# Side-chain changes in a minibinder against a Lactobacillaceae 5'-nucleotidase

The binder covered a surface of helices and adjoining loops on a 5'-nucleotidase from Lactobacillaceae, where glutamates lay beside a patch of leucines and alanines. All structures and binding outcomes described here were predicted computationally, and none came from an assay.

Target sequence: MTKGTVLFDLDGTIADSQKGIINALEYMIEELALPTQTTAQLISFIGPPLNETIMRVFGLDEAATQQAIKTFQEYYAPKGLYENELYPGMHETLAALQAQDLQLAIATSKPEPFAKKIIDHLELTPYFSGVYGASVDETTRVKKADVITYALAELGLSTKTEPLLMVGDRQNDILGAKQNEMAAVGVSYGFGSIAELKKAGAVQIVTQPTDLITTLPANLKL

Starting binder, 85 residues: QNFSKMDIRLLRKMIDAVFADAPPAEVEAILDELVRKSDDPRNARAQRRRYRFYLIEKKGGNEPMVQRYREGLRRLKRELERQAA

Co-folded model of the target and the binder:
Amino acid sequence: MTKGTVLFDLDGTIADSQKGIINALEYMIEELALPTQTTAQLISFIGPPLNETIMRVFGLDEAATQQAIKTFQEYYAPKGLYENELYPGMHETLAALQAQDLQLAIATSKPEPFAKKIIDHLELTPYFSGVYGASVDETTRVKKADVITYALAELGLSTKTEPLLMVGDRQNDILGAKQNEMAAVGVSYGFGSIAELKKAGAVQIVTQPTDLITTLPANLKL
Amino acid sequence: QNFSKMDIRLLRKMIDAVFADAPPAEVEAILDELVRKSDDPRNARAQRRRYRFYLIEKKGGNEPMVQRYREGLRRLKRELERQAA
Repeated sequence: MTKGTVLFDLDGTIADSQKGIINALEYMIEELALPTQTTAQLISFIGPPLNETIMRVFGLDEAATQQAIKTFQEYYAPKGLYENELYPGMHETLAALQAQDLQLAIATSKPEPFAKKIIDHLELTPYFSGVYGASVDETTRVKKADVITYALAELGLSTKTEPLLMVGDRQNDILGAKQNEMAAVGVSYGFGSIAELKKAGAVQIVTQPTDLITTLPANLKL
Repeated sequence: QNFSKMDIRLLRKMIDAVFADAPPAEVEAILDELVRKSDDPRNARAQRRRYRFYLIEKKGGNEPMVQRYREGLRRLKRELERQAA
């Protein structure tokens, strides 16, 4: 019997996906002759729905954005997807949480098939009851709130009667959880700032994965 | 980046067609020939992709991106003239 459920973002929370995503963004920018971006600007793409960020940063309409995403995926699908690393201490953290009878799942704005491949590649599949991501075309289910709603439905869970938490590194994770009436723990080791996590209303912010071992049961009131 | 004599001729022809507002089919035919014949097929394919992206931007009325593409072509034209000299 599970004592509670924790939803995790993937990029910047479970896995350091900076290399693969930045390489795919640089490939897209070069291939389409889009305006160059600094590394810091490219890091800001990690977390929010890719389509929204591309539209805003490059001033593209939906048709052009879909072409940009297609170009991004030409690098990302065969190469960038595998250019990631697990954050130090993450295996220990997930194992310890599972040993405390917590159900773990992924809720990511990344397309679900890519997220599943990353979890399999990192050998994390046994820790997670499910991997829930954006729709394949990145047009229908892309906002974190919608992904969280989808994950809860697939897991058969209700925020009103279940001990539930979100864990994420960006304001989208915190705000998406709030929109589902869930508390969220922020992690500062990912791609977002402590300031953005505080402003979004994270109930606690941790600085390394192993801190979650005690933080998550406490915030679930266990 | 060094261009072959053939690539210089085809790229100049493509650039001139774009600035003359030639029909997209005419420009695409030049780019298809470049892709088939270029000593640098990766760059040739990138040039064709950038043109096709420009057509999307132009259809959508994204004037800043349209002008960015055309300015990129002006820079390329100056470089091709330098290499042809």

In the starting design, binder helix 3 supplied most of the interface. Its Arg49 and Arg50 formed salt bridges with target glutamates, while Phe53 and Ile56 covered the largely nonpolar patch. Binder Asn62, in a loop, and Met65 and Arg68, on helix 4, met the target's loops.

## Ile56→Tyr

Predicted binding was weaker with Ile56→Tyr than in the starting design. The isoleucine had rested against target Ala63, Ala64 and Gln67. No reliable pose emerged for the variant, but an aromatic ring may have been too bulky so close to the target helix.

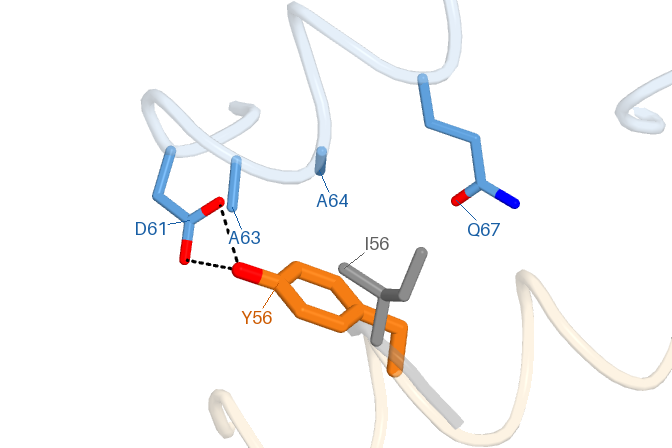
Ile56→Tyr, with the old side chain in gray, the new one in orange, and target Asp61, Ala63, Ala64 and Gln67 in blue. Dashes in these pictures mark polar contacts in a single prediction; the text follows the consensus of the predictions, so the two can differ.

## Phe53→Ser

The Phe53→Ser variant underperformed the starting design in silico. The phenylalanine had spanned target Leu32, Leu34, Leu60, Ala64 and Gln67. Serine's contacts were uncertain, although such a small, polar residue would probably leave this hydrophobic patch uncovered.

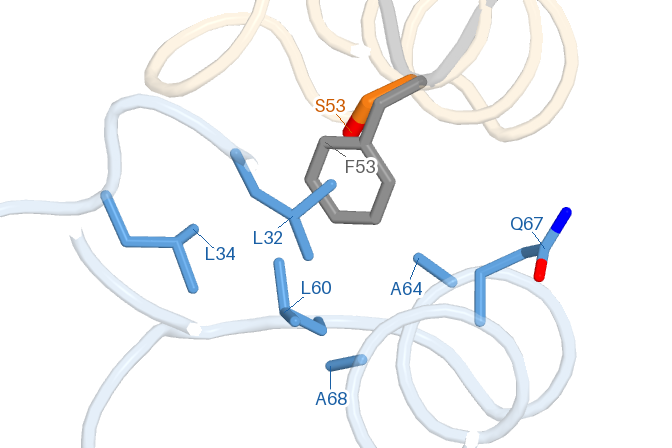
Phe53→Ser, overlaid on the earlier pose, with target Leu32, Leu34, Leu60, Ala64 and Gln67.

## Ile56→Val

With Ile56→Val, the modelled interaction became weaker, and the binder could not be placed with confidence. Valine keeps isoleucine's branching but is a carbon shorter, and may have reached target Ala63, Ala64 and Gln67 less well. Together with the tyrosine result, this suggested a narrow size preference.

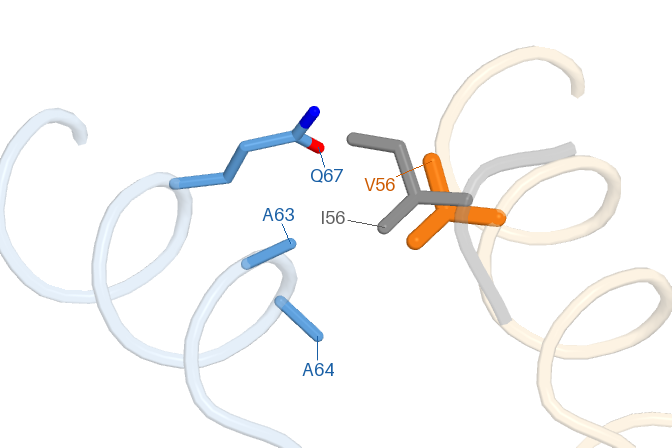
Ile56→Val beside target Ala63, Ala64 and Gln67.

## Arg50→Lys

Arg50→Lys weakened predicted binding relative to the start. The arginine had formed a salt bridge with target Glu30, hydrogen-bonded to the backbone of Glu30 and Glu31, and lain against Leu32 and Ala33. The variant's pose was unresolved. Since lysine retains the charge, the reach or hydrogen-bonding geometry of arginine probably mattered too.

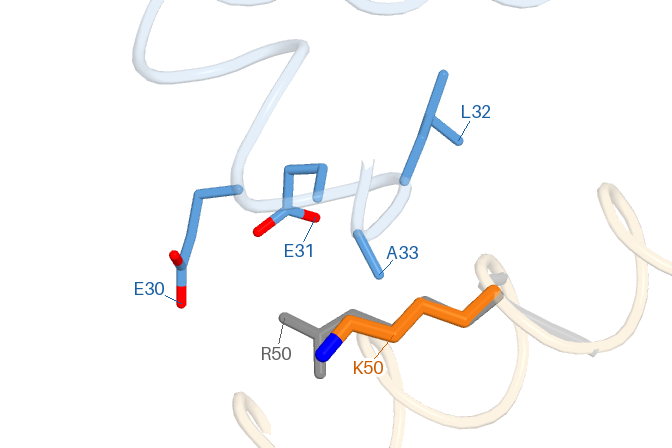
Arg50→Lys, overlaid on the earlier pose, with target Glu30, Glu31, Leu32 and Ala33.

## Ala46→His

On helix 3, Ala46→His underperformed in silico, leaving the starting design in place. Alanine had only grazed target Glu31. No dependable contacts could be assigned to histidine, whose rigid ring may have fitted poorly there.

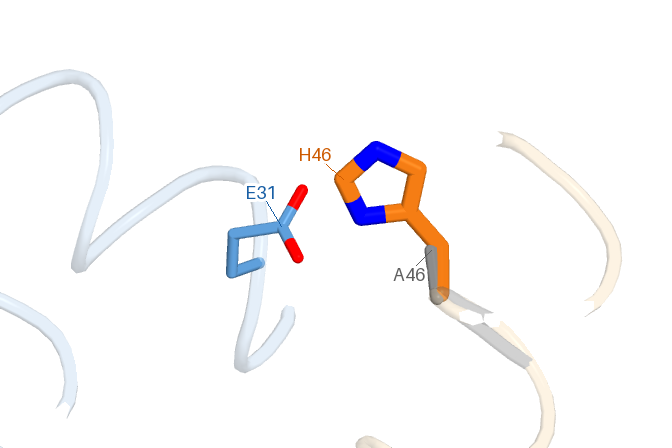
Ala46→His, overlaid on the earlier pose, with target Glu31.

## Arg68→His

Predicted binding was stronger with Arg68→His, and this variant became the best design so far. Arginine had hydrogen-bonded to the backbone of target Ala33 and Leu34 and leaned on Pro35. Histidine kept the bond to Ala33 and lay against both Leu34 and Pro35, while binder Met65 gained contact with Pro35. A compact ring that still donates a hydrogen bond may have let helix 4 fit this loop more closely.

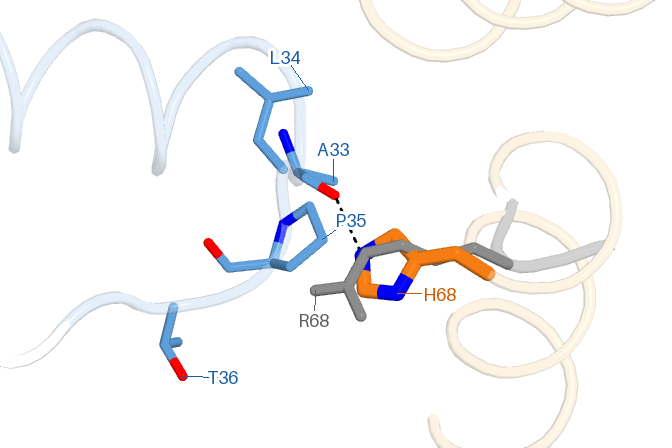
Arg68→His beside target Ala33, Leu34, Pro35 and Thr36.

## His68→Ile

His68→Ile made the modelled interaction far weaker than that of the best design so far, and gave no trustworthy pose. An isoleucine side chain cannot replace histidine's hydrogen bond to the backbone of target Ala33, which may explain the loss.

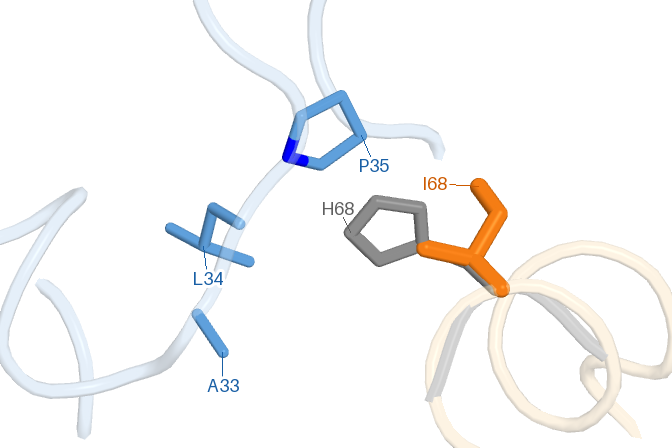
His68→Ile, overlaid on the earlier pose, with target Ala33, Leu34 and Pro35.

## His68→Met

The His68→Met variant underperformed by a wide margin in silico. Its placement was uncertain. Flexible methionine could in principle adapt to target Leu34 and Pro35, so the result suggested that nonpolar contact alone was insufficient at this loop.

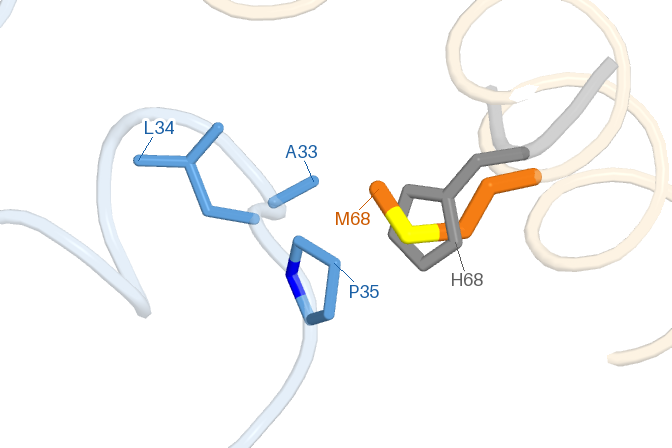
His68→Met beside target Ala33, Leu34 and Pro35.

## His68→Ala

Predicted binding was much weaker after His68→Ala, so histidine was retained. The complex was poorly defined, but alanine presumably gave up both the hydrogen bond to target Ala33 and most of the packing against Leu34 and Pro35.

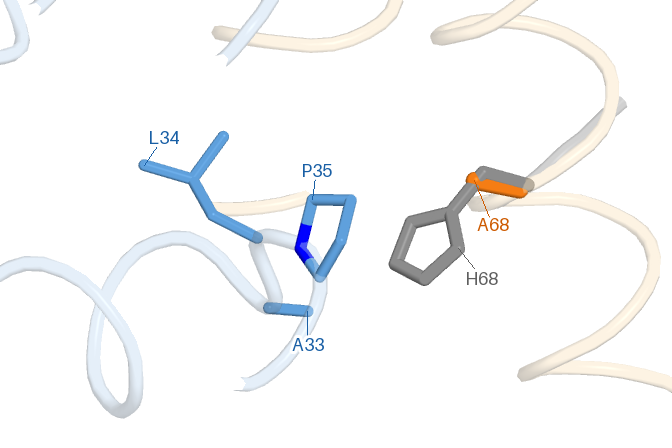
His68→Ala, overlaid on the earlier pose, with target Ala33, Leu34 and Pro35.

## Arg49→His

Arg49→His greatly weakened the modelled interaction. From helix 3, arginine had formed salt bridges with target Glu31 and Glu74 and touched Leu32. The variant had no reliable pose. Shorter and mostly uncharged at neutral pH, histidine was probably unable to link these acidic residues.

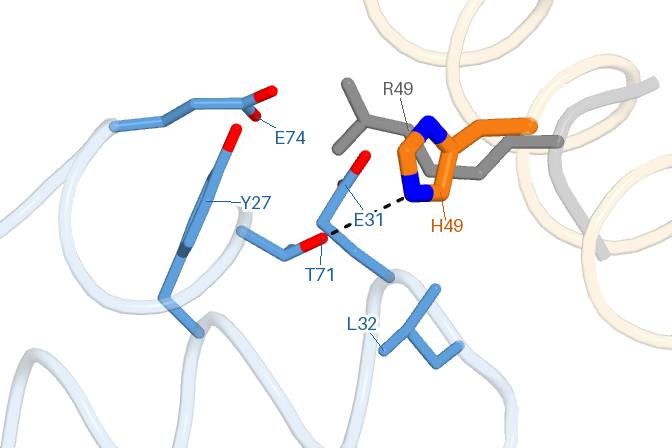
Arg49→His beside target Tyr27, Glu31, Leu32, Thr71 and Glu74.

## Arg50→Leu

With Arg50→Leu, predicted binding was far weaker. In the best design so far, arginine hydrogen-bonded to the backbone of target Glu30 and Glu31 and contacted Leu32 and Ala33. Leucine could not be positioned confidently, and its lack of a side-chain hydrogen-bond donor was a likely cost.

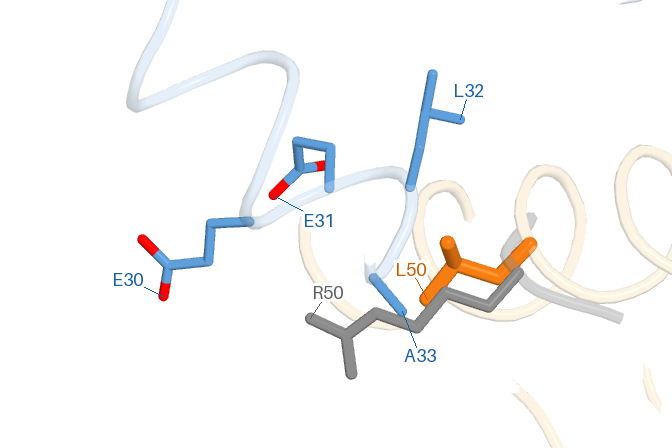
Arg50→Leu beside target Glu30, Glu31, Leu32 and Ala33.

## Arg50→Phe

The Arg50→Phe variant heavily underperformed in silico, and its binding geometry remained unclear. Phenylalanine offers a broad nonpolar face, but this apparently could not compensate for losing arginine's hydrogen bonds to the target backbone.

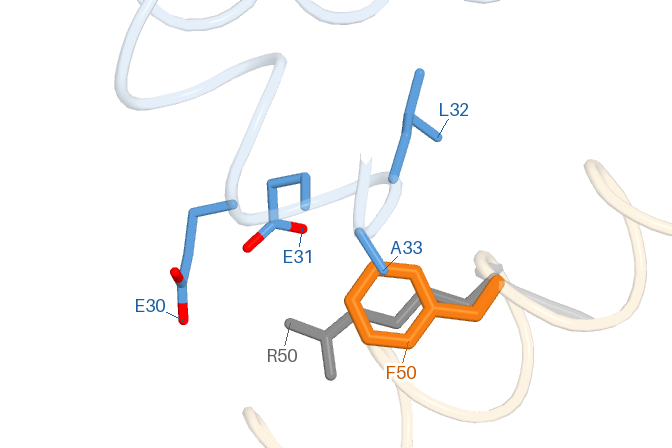
Arg50→Phe, overlaid on the earlier pose, with target Glu30, Glu31, Leu32 and Ala33.

## Ala46→Met

Ala46→Met made the modelled interaction far stronger and was carried forward with His68. Where alanine had scarcely reached target Glu31, methionine packed against Glu30 and Glu31, although binder Arg50 lost its hydrogen bond to the Glu31 backbone. Unlike histidine's ring, a long, flexible side chain could plausibly settle along the methylene groups of these glutamates.

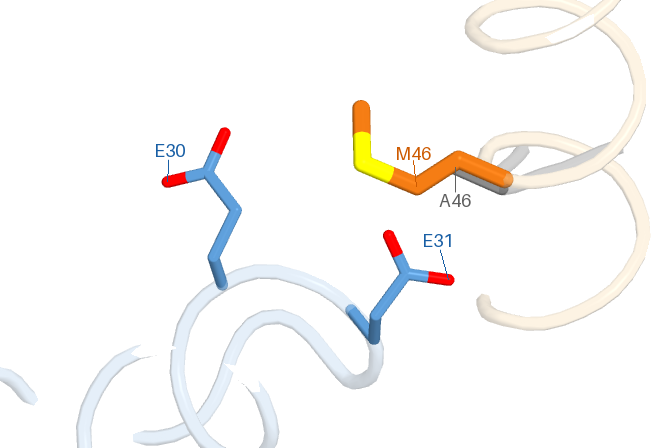
Ala46→Met beside target Glu30 and Glu31.

## Arg50→Asn

Against the Met46-containing design, Arg50→Asn gave much weaker predicted binding. Here arginine had engaged target Glu30 through both a salt bridge and a backbone hydrogen bond, while touching Leu32 and Ala33. Asparagine's contacts could not be established, but its short, neutral amide probably lacked the necessary reach and charge.

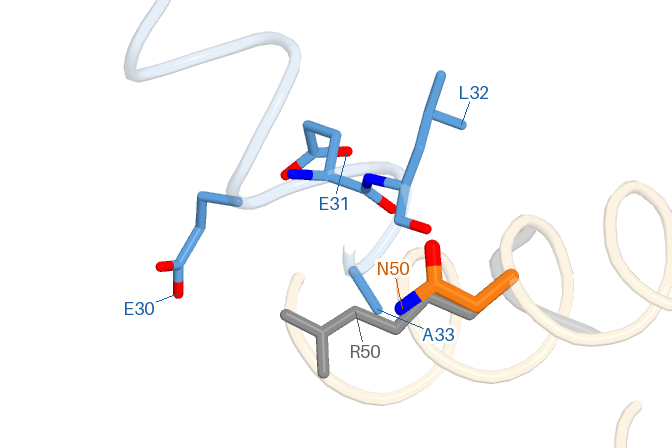
Arg50→Asn, overlaid on the earlier pose, with target Glu30, Glu31, Leu32 and Ala33.

## Arg50→Gln

Arg50→Gln greatly underperformed the best design so far in silico. Glutamine preserved the hydrogen bond to the backbone of target Glu30 and the packing against Leu32 and Ala33, but lacked the salt bridge. This pointed to a role for charge, and the earlier lysine result suggested that charge worked best in arginine's guanidinium group.

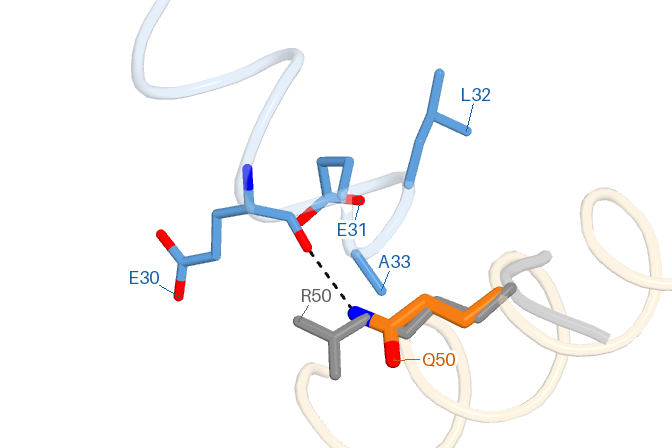
Arg50→Gln beside target Glu30, Glu31, Leu32 and Ala33.

## Glu57→Leu

The Glu57→Leu variant outperformed the best design so far in silico, and the change was kept. The glutamate, on helix 3, had placed a negative charge near target Asp61. Leucine only brushed target Leu60 and Ala64, so the gain more likely came from relieving repulsion than from new packing.

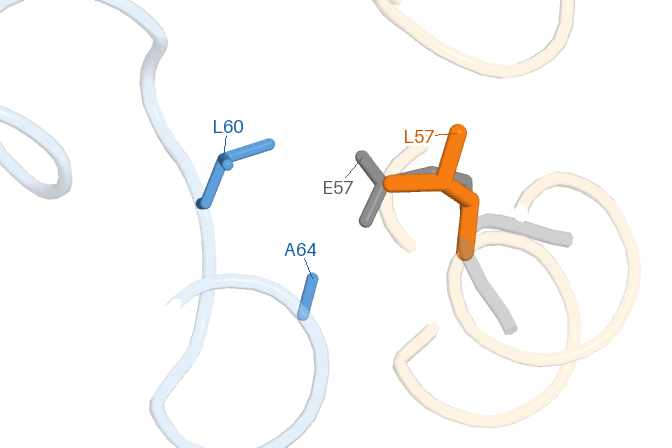
Glu57→Leu beside target Leu60 and Ala64.

## Ala46→Met, Glu57→Leu and Arg68→His together

The best design overall combined Ala46→Met, Glu57→Leu and Arg68→His. Its predicted binding was far stronger than that of the starting design, and its interface was modelled with confidence.

Final binder sequence: QNFSKMDIRLLRKMIDAVFADAPPAEVEAILDELVRKSDDPRNARMQRRRYRFYLILKKGGNEPMVQHYREGLRRLKRELERQAA

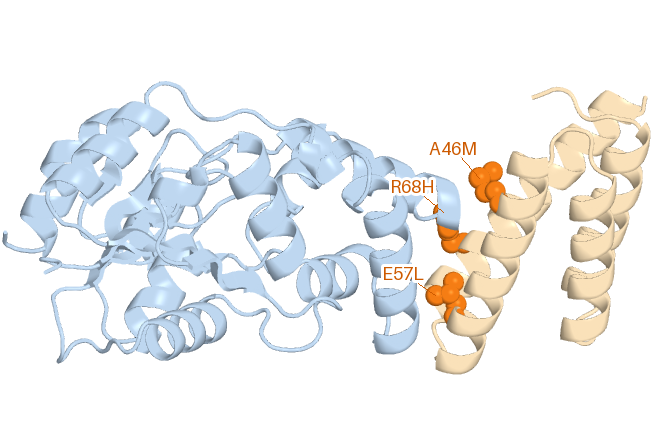
The final complex, with the target in pale blue, the binder in pale orange, and side chains that differ from the start as orange spheres.

## What the predictions favored

On the acidic part of the target, the predictions favored arginine at binder positions 49 and 50, paired with target Glu30, Glu31 and Glu74, and a flexible methionine alongside at position 46. The nonpolar patch was best served by the aromatic ring of binder Phe53 and the intermediate size of Ile56. At the target's loops, binder His68 combined a backbone hydrogen bond with packing against target Pro35. Binder Met65 also touched Pro35, and binder Asn62 bonded to the backbone of target Gly59, though neither was varied.

The predictions disfavored replacing either arginine, a small polar residue at binder position 53, a larger or smaller one at 56, histidine at 46, and nonpolar side chains at 68. At position 57, they preferred neutral leucine to a negative charge facing target Asp61.